Binder design notes: DUF402 domain-containing protein (Blastocatellia)

Target, a DUF402 domain-containing protein from Blastocatellia: MDQTIITVNSRKFDRSISRTWTCELVEADESLITLLGVFTFDVSHPNLGAIAQGTVSYEYFWQDRWYNVFRFHNPDGSLRNWYCNICMPPEFVGTTLDYIDLDIDIVIWPDGTREVLDRDEFAANAAAFKYPADIINNAETALSDVLAMIDNAEFPFS
Starting binder, a 94-residue minibinder: MKITKKEFAQQIVEKLKAQGVEVDLDDEKIDEILEALGDDPDEDEIEEPSFSVSKEAEEGVKLEIEKPSPEVEEVIVALAKALGLQNVELKYLN

Predicted structure:
Amino acid sequence: MDQTIITVNSRKFDRSISRTWTCELVEADESLITLLGVFTFDVSHPNLGAIAQGTVSYEYFWQDRWYNVFRFHNPDGSLRNWYCNICMPPEFVGTTLDYIDLDIDIVIWPDGTREVLDRDEFAANAAAFKYPADIINNAETALSDVLAMIDNAEFPFS
Amino acid sequence: MKITKKEFAQQIVEKLKAQGVEVDLDDEKIDEILEALGDDPDEDEIEEPSFSVSKEAEEGVKLEIEKPSPEVEEVIVALAKALGLQNVELKYLN
Repeated sequence: MDQTIITVNSRKFDRSISRTWTCELVEADESLITLLGVFTFDVSHPNLGAIAQGTVSYEYFWQDRWYNVFRFHNPDGSLRNWYCNICMPPEFVGTTLDYIDLDIDIVIWPDGTREVLDRDEFAANAAAFKYPADIINNAETALSDVLAMIDNAEFPFS
Repeated sequence: MKITKKEFAQQIVEKLKAQGVEVDLDDEKIDEILEALGDDPDEDEIEEPSFSVSKEAEEGVKLEIEKPSPEVEEVIVALAKALGLQNVELKYLN
């Protein structure tokens, strides 16, 4: 029984780790890495509400895109929400997946309601870490791309 | 002041237990984890970080660290993986 456990590191622009977690590898090819995470505790999140123990996240990392998408399912299997991070493309080496988080997040609820979060944090970190103009442009393009994917119900928002 | 990576790992384990985290890591398992990183648990040293561990409202483990380094991060990540921790936040203090 082979389970490949992947360490995921979310990093700041200076490459220091801000969060680390583990997932099971579901599938990886040249364009897309799919991971599976499970919440082992009840979580109270200010923007996502109560996340029950046993909630599952499918975590999609495209090798060349400036975003990732997490799809959450409640313990009963029903869709809970999508959560998207604007980030630099990941580096997947061995059993470690690293990405530089660029602060902007998007939450999408089953009823189609969506929220773009932490634009003020993006502005603050862009100043503090001196994000180059091309990084800023890629982040804003990525945000537009994700919003269009949501509008068009493109995978993984379908 | 320097400590071994093993001593640092032991400090993390003690602080996790103090927060009520179930930790099934004894000294032999810690040695195995550090050796898998290419380390000598009894010889390899780091600058002793000042840090605290808490269980927070986001249902994970948060470490607040005053003297971060890649070596400190590497040990924390390796222990988190071995323990199956689902959300570890690192906050760097200056």

No laboratory test stands behind this page: the structures and every effect on binding are a model's predictions.

1. The first candidate, built on the starting design as incumbent, carried V to K at position 88 of the binder. The likely effect of this edit was that binding got much weaker, by prediction. V88 sat in strand 5, where its backbone paired with the backbone of the target's T20 and its side chain lay against the same residue. With K88 the model could not settle the binder on the target. A long, charged side chain was probably a poor replacement for a small nonpolar one here. V88 stayed.

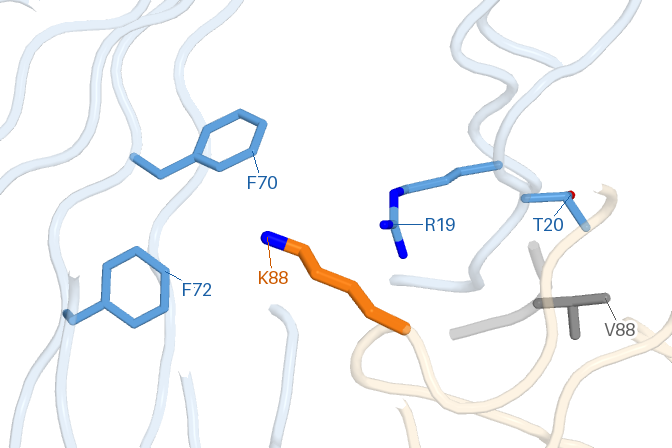
Close-up of V to K at position 88, laid onto the earlier design's pose, with the old side chain in gray, the new one in orange and target residues R19, T20, F70 and F72 in blue. Only one of the repeated predictions is pictured each time, with dashes for its possible hydrogen bonds; the text counts only contacts that most of the models share.

2. The next candidate carried K to R at position 81, in helix 3 of the binder. Predicted affinity flag for the edit: UP. K81 had rested against I5 and T22 of the target and hydrogen-bonded to T95. R81 kept the contacts with I5 and T22, and its side chain now hydrogen-bonded to T7 and to the backbone of I5, while the bond to T95 was no longer seen. Arginine keeps lysine's positive charge but has more hydrogen-bonding groups, which may explain the gain. R81 was carried forward in the new incumbent.

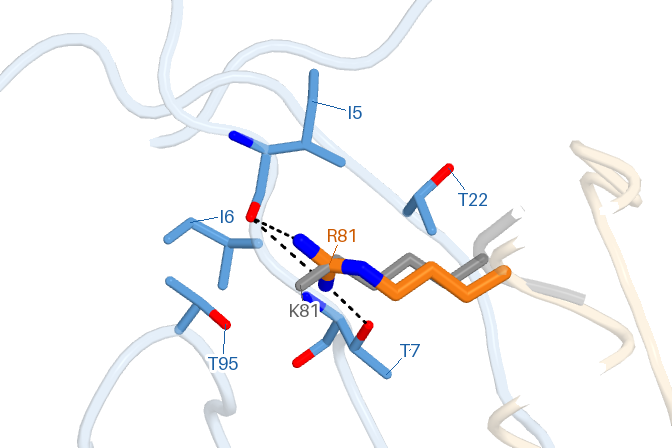
Close-up of K to R at position 81, with target residues I5, I6, T7, T22 and T95.

3. This candidate combined E to D at position 59, Q to M at position 86 and L to Y at position 90. Together the edits were predicted to render the binder far less potent than the incumbent. E59, in strand 4, had only grazed the target's F41. Q86, in the loop before strand 5, had touched T40 and F41. L90, in strand 5, had rested against I17 and paired backbone to backbone with S18. None of these contacts could be placed reliably afterward. Methionine cannot offer glutamine's hydrogen bonds, and tyrosine is bulkier than leucine, but the model gave no way to divide the blame. The incumbent stood.

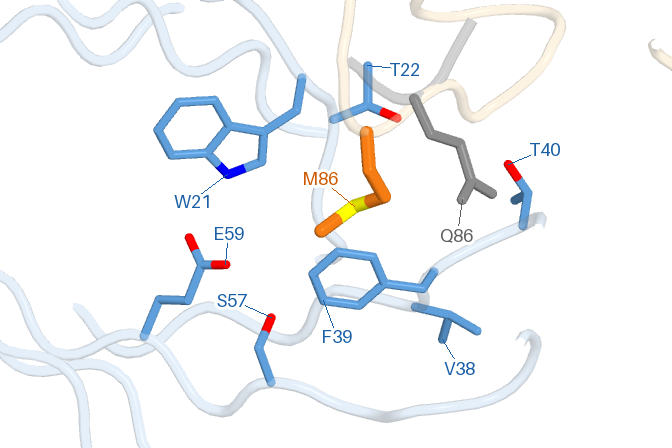
Close-up of Q to M at position 86, with target residues W21, T22, V38, F39, T40, S57 and E59.

4. Two strand 5 edits came together here: L to R at position 90 and Y to R at position 92. Their likely joint effect was that binding got much weaker, as modelled. L90 had lain against the target's I17 while its backbone paired with S18; Y92 had touched S16 and hydrogen-bonded through its side chain to the backbone of I17. The candidate had no dependable placement on the target. Putting charge where leucine had met a nonpolar isoleucine probably hurt, though the share of each edit is unknown. Both original residues were kept.

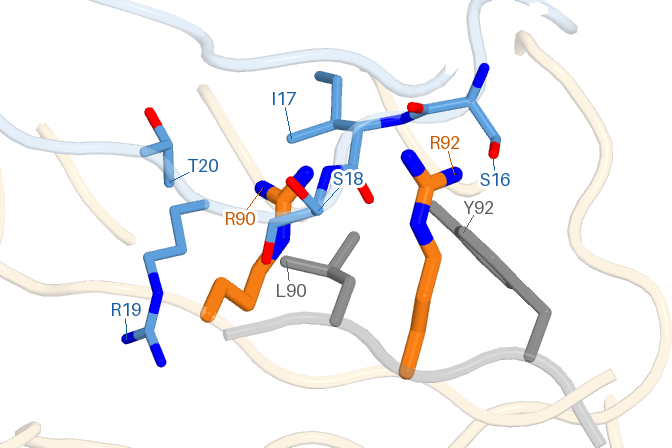
Close-up of Y to R at position 92 and L to R at position 90, laid onto the earlier design's pose, with target residues S16, I17, S18, R19 and T20.

5. This candidate carried Q to E at position 86, N to T at position 87 and E to I at position 89. Predicted affinity flag for the set: DOWN, by a wide margin. In the incumbent, Q86 touched T40 and F41 of the target, N87 hydrogen-bonded to R19, and E89, in strand 5, formed a salt bridge with R19. The model found no reliable arrangement for the edited binder. Isoleucine cannot pair with a positive charge as glutamate can, so losing that partner for R19 may have contributed, but nothing here separates the three edits. None was kept.

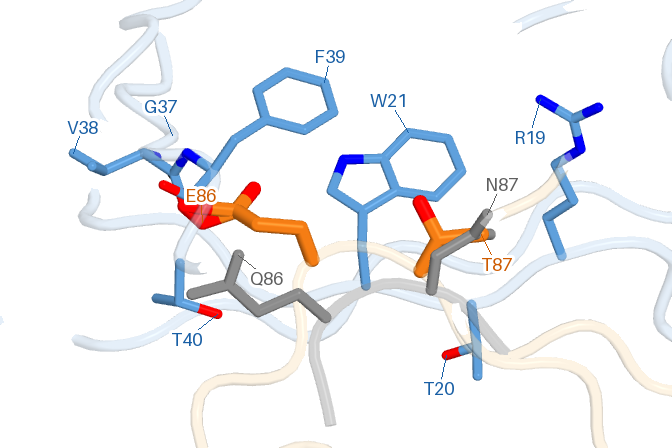
Close-up of Q to E at position 86 and N to T at position 87, with target residues R19, T20, W21, G37, V38, F39 and T40.

6. The edits were A to N at position 80, in helix 3, and N to Q at position 87, in the loop. As a pair they were predicted to render the binder more potent than the incumbent. A80 had brushed T20 of the target; N80 made similarly light contact with T20, W21 and T22. N87 had hydrogen-bonded to R19, whereas Q87 lay against F39 and V43. Neighboring Q86 moved off T40 to touch V38 and F39, and its side chain hydrogen-bonded to the backbone of T22. Glutamine's extra length may have helped position 87 reach the new surface. The credit belongs to the pair, and both edits went into the new incumbent.

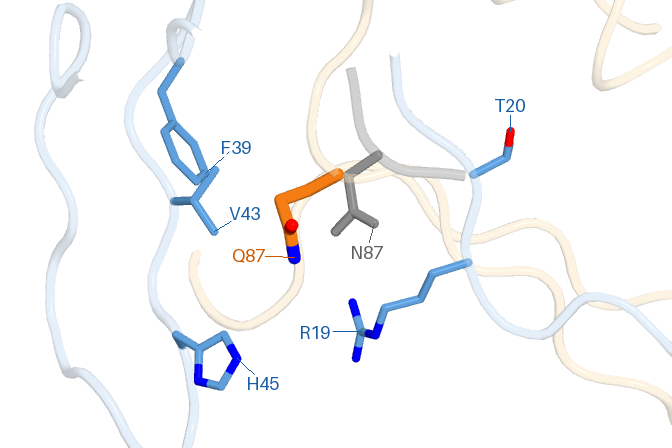
Close-up of N to Q at position 87, with target residues R19, T20, F39, V43 and H45.

7. A single edit was tried in the loop before strand 4: E to F at position 58. Its likely effect was that binding got weaker, according to the model. E58 had rested against the target's S44. F58 paired with S44 through its backbone instead, and no contact was seen for the new ring. Nearby, Q86 lost its hydrogen bond to the backbone of T22, and Q87 came away from F39. A large nonpolar ring with nothing to rest against is a plausible liability. E58 remained in the incumbent.

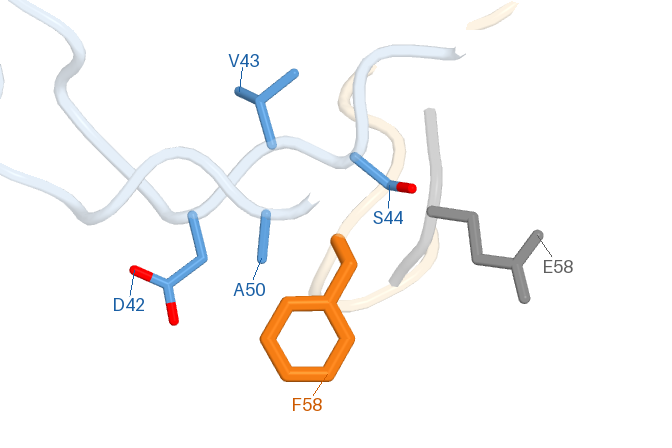
Close-up of E to F at position 58, with the old binder laid onto the new pose and target residues D42, V43, S44 and A50.

8. The next candidate carried G to Q at position 84, in the loop that follows helix 3. Predicted affinity flag: DOWN, strongly. G84 had made only slight contact with T22 and T40 of the target. Once glutamine was in place, the model no longer gave a trustworthy docked position. Glycine has no side chain, so a likely reason is that the loop had little room for a long one. The incumbent was unchanged.

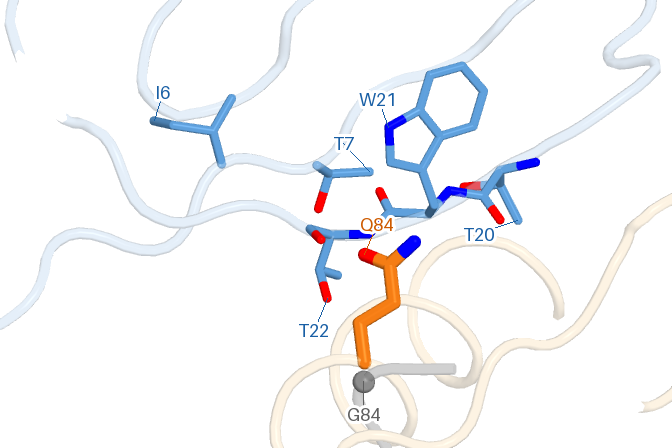
Close-up of G to Q at position 84, laid onto the earlier design's pose, with target residues I6, T7, T20, W21 and T22.

9. The same position was edited again, this time G to A at position 84. The edit was predicted to render the binder far less potent than the incumbent. The starting contacts were the same light touches on the target's T22 and T40, and again the binder could not be placed with any certainty. Alanine adds only a methyl group, so the difficulty is probably not limited to large or polar side chains. G84 stayed.

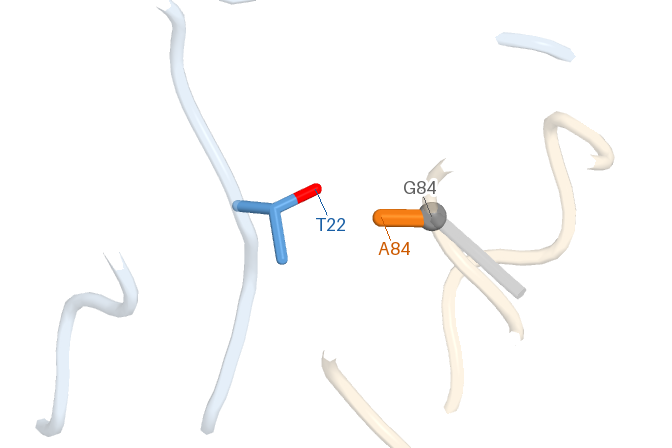
Close-up of G to A at position 84, laid onto the earlier design's pose, with target residue T22.

10. Three edits were made together: E to Y at position 59 and V to I at position 61, both in strand 4, and L to I at position 90, in strand 5. The likely effect of the set was that binding got much stronger, by prediction. E59 had barely met S44 of the target; Y59 lay against R19. I61 still touched F41, and I90 kept both the contact with I17 and the backbone pairing with S18. In the loop, Q86 gained a hydrogen bond from its backbone to T40 and one from its side chain to the target's E59, while the side chain of Q87 bonded to the backbone of T40. Some contacts went: E58 with S44, Q86 with the backbone of T22, and the E89 salt bridge with R19. Tyrosine's larger, aromatic side chain may have given position 59 a more useful role, but the gain belongs to all three edits. All were carried into the new incumbent.

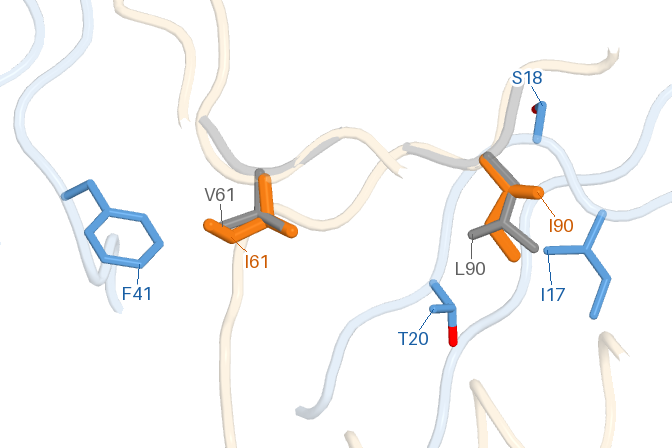
Close-up of L to I at position 90 and V to I at position 61, with target residues I17, S18, T20 and F41.

11. This candidate carried P to A at position 68, in a loop, E to D at position 73, in helix 3, and Q to R at position 86. Predicted affinity flag: DOWN, by a large step. P68 had grazed the target's S16, and A68 held no lasting contact. E73 had touched I17 and hydrogen-bonded to its backbone; D73 kept only the touch, perhaps because aspartate is shorter. R86 still met W21, V38 and F39 and kept its backbone bond to T40, but lost G37 and the hydrogen bond to E59. The edits were not separated, and none was retained.

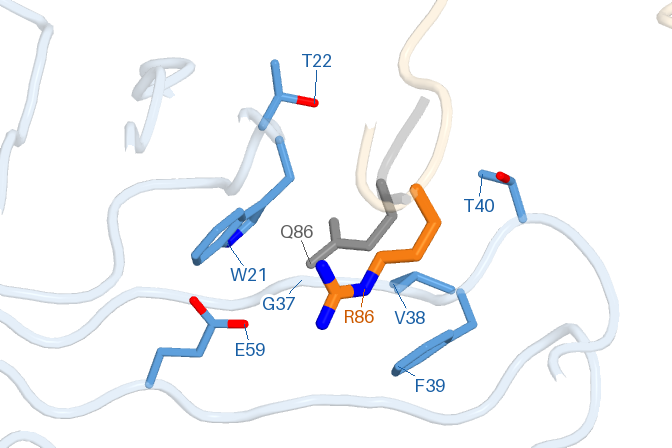
Close-up of Q to R at position 86, with target residues W21, T22, G37, V38, F39, T40 and E59.

12. The edits were A to S at position 57, in the loop before strand 4, R to Q at position 81 and Q to N at position 87. Together they were predicted to render the binder far less potent than the incumbent. The backbone pairing of A57 with the target's S44 disappeared. R81 had touched I5 and T22 and hydrogen-bonded to T7, T95 and the backbones of I5 and T95; Q81 kept only the bond to T7. Q87 had lain against F39 and F41 and bonded to T40 and F41, while N87 merely skimmed R19 and T20. Y59 also left R19, and Q86 lost W21 and its backbone bond to T40. Shorter side chains at 81 and 87 fit these losses, though the edits share the result. The incumbent held.

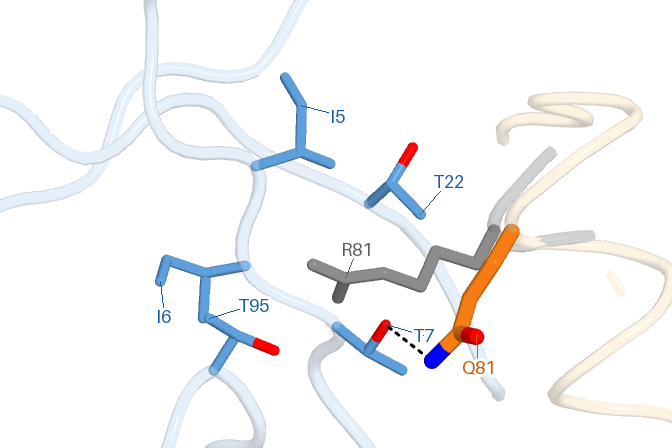
Close-up of R to Q at position 81, with target residues I5, I6, T7, T22 and T95.

13. Two helix 3 edits were paired: E to Q at position 73 and R to E at position 81. Their likely effect was that binding got much weaker, as computed. Q73 kept the hydrogen bond to the backbone of the target's I17 but no longer rested against that residue. E81 kept only a bond to T7. Y92 gained contact with I17 and a bond to its backbone, yet Q86 lost G37 and its backbone bond to T40, and Q87 lost its bond to the backbone of T40. Swapping a long positive side chain for a shorter negative one at 81 may have cost most of the contacts there. Neither edit was kept.

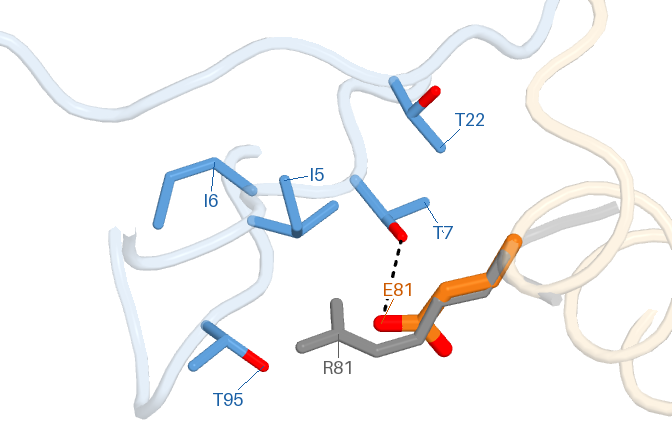
Close-up of R to E at position 81, with target residues I5, I6, T7, T22 and T95.

14. This candidate carried Y to F at position 59, R to Y at position 81 and I to N at position 90. Predicted affinity flag: DOWN, and steeply. The binder took up a different pose, so its contacts are hard to compare one for one. F59 met W21, F39, S57, F70 and F72 of the target instead of R19; Y81 touched only I5; N90 had no stable contact, where I90 had met I17 and paired with S18. Polar asparagine was probably ill suited to the nonpolar I17, but the shift cannot be pinned on one edit. The incumbent stayed.

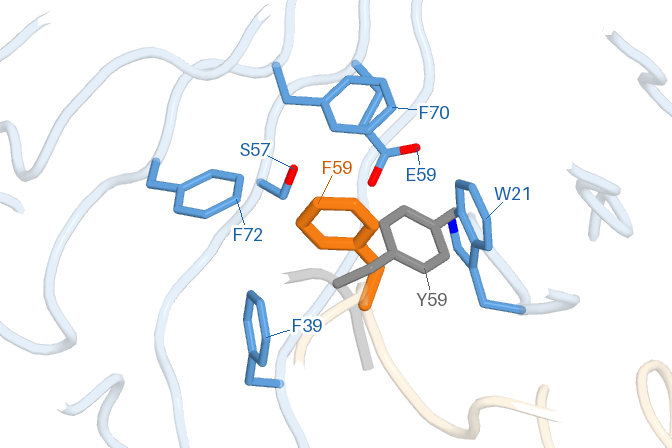
Close-up of Y to F at position 59, with the old binder laid onto the new pose and target residues W21, F39, S57, E59, F70 and F72.

15. One edit was made in helix 3: V to P at position 77. It was predicted to render the binder far less potent than the incumbent. V77 had rested against the target's T20, and P77 touched both T20 and I17, so the direct contact survived. However, E73 lost its contact with I17 and its bond to that residue's backbone, and Q86 left G37, while Y92 gained a bond to the backbone of I17. Proline fits poorly within a helix, which may have disturbed its neighbors. V77 was retained.

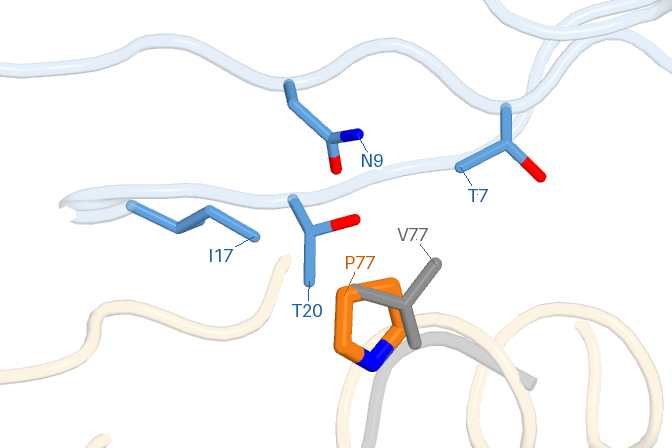
Close-up of V to P at position 77, with target residues T7, N9, I17 and T20.

16. The edits here were E to R at position 73 and Q to T at position 86. Their likely joint effect was much weaker binding, in the model's view. E73 had held I17 of the target by touch and by a hydrogen bond to its backbone; Q86 had spanned W21, G37, V38 and F39 and bonded to T40 and E59. No credible docked arrangement remained. Threonine is shorter than glutamine and arginine reverses glutamate's charge, so either edit could have contributed. Both were dropped.

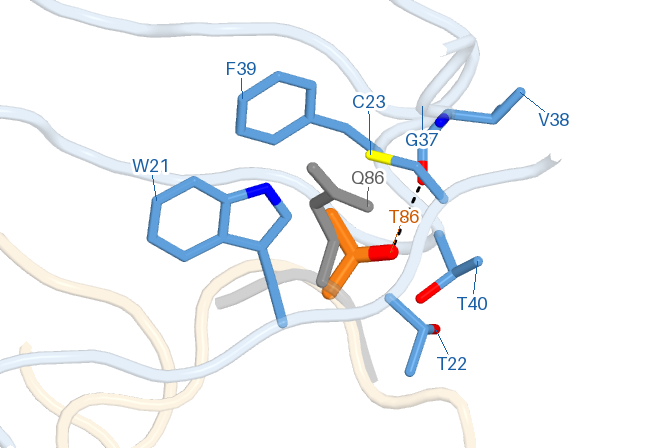
Close-up of Q to T at position 86, with target residues W21, T22, C23, G37, V38, F39 and T40.

17. This candidate carried E to Q at position 73, R to Q at position 81 and V to E at position 88. Predicted affinity flag: DOWN, again by a wide margin. The incumbent's E73 held the target's I17, R81 reached I5, T7, T22 and T95, and V88 paired with and lay against T20. With all three changed, the model was unsure where the binder sat. A charged side chain at 88 is a likely contributor, as with lysine there earlier, but the other two edits cannot be excluded. The incumbent remained.

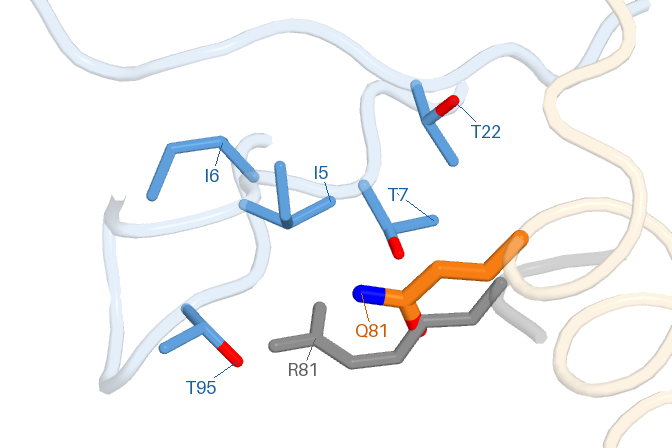
Close-up of R to Q at position 81, with target residues I5, I6, T7, T22 and T95.

18. The edits were E to D at position 58 and L to F at position 85, in the loop after helix 3. The pair was predicted to render the binder far less potent than the incumbent. D58 still made faint contact with V43, S44 and H45 of the target, though not P46, and F85 still touched F41. The losses lay next door: Q86 gave up its backbone bond to T40 and its side-chain bond to E59, and Q87 its bond to the backbone of T40. A bulkier ring at 85 may have disturbed the loop, but this was not tested alone. Neither edit was kept.

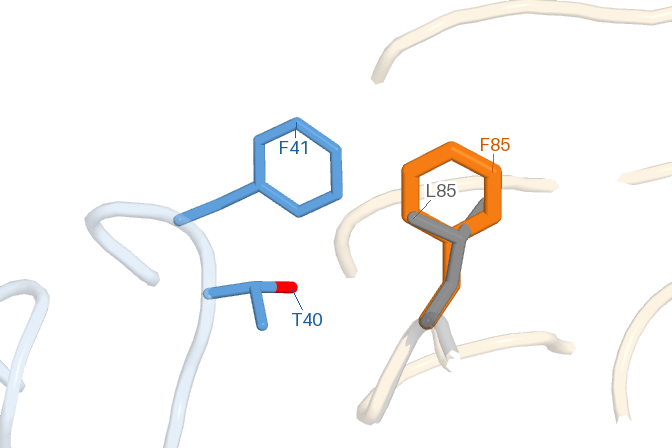
Close-up of L to F at position 85, with target residues T40 and F41.

The overall best was the candidate from paragraph 10, predicted to bind far better than the starting design. It combined E59Y, V61I, A80N, K81R, N87Q and L90I.

Best design: MKITKKEFAQQIVEKLKAQGVEVDLDDEKIDEILEALGDDPDEDEIEEPSFSVSKEAEYGIKLEIEKPSPEVEEVIVALNRALGLQQVEIKYLN

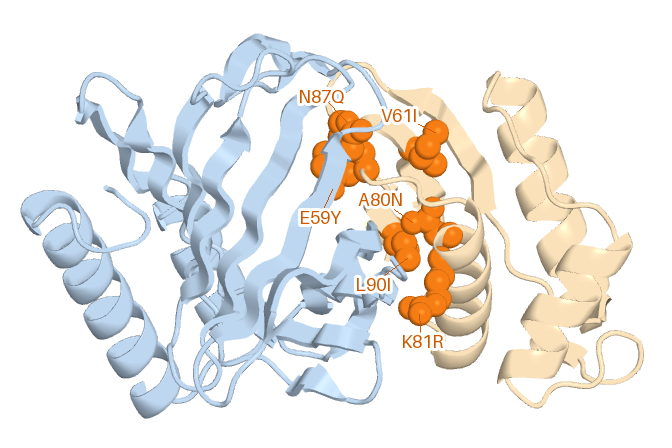
The whole final complex, with the target in pale blue, the binder in pale orange and the side chains that differ from the start as orange spheres.

What this target wants from a binder, as far as the predictions favor anything, starts with strand 5. Position 88 should stay small and nonpolar against T20: lysine failed there alone, and glutamate failed in company. Position 90 suits leucine or isoleucine against I17; tyrosine, arginine and asparagine appeared only in losing sets. Y92 is worth keeping, though its one replacement was never tested alone.

In helix 3, position 81 favors a long, positive side chain, with arginine ahead of lysine in a direct comparison. Glutamine, glutamate and tyrosine kept fewer contacts or had no reliable pose, always alongside other edits. E73 looks useful for holding I17, with the same caveat. Proline should be avoided at 77.

The loop from 84 to 87 seems the least forgiving. G84 should remain glycine, since even alanine was predicted to be much worse. Glutamines at 86 and 87 suit a surface that mixes nonpolar F39 with hydrogen-bonding partners around T40, although the evidence comes from combined edits. L85 is best left alone for now.

In and around strand 4, tyrosine at 59 and isoleucine at 61 belong to the best set, but their separate value is unknown. Phenylalanine at 58 is best avoided. The E89 salt bridge with R19 was absent from the best design, so it does not appear essential, though isoleucine at 89 was never tried alone.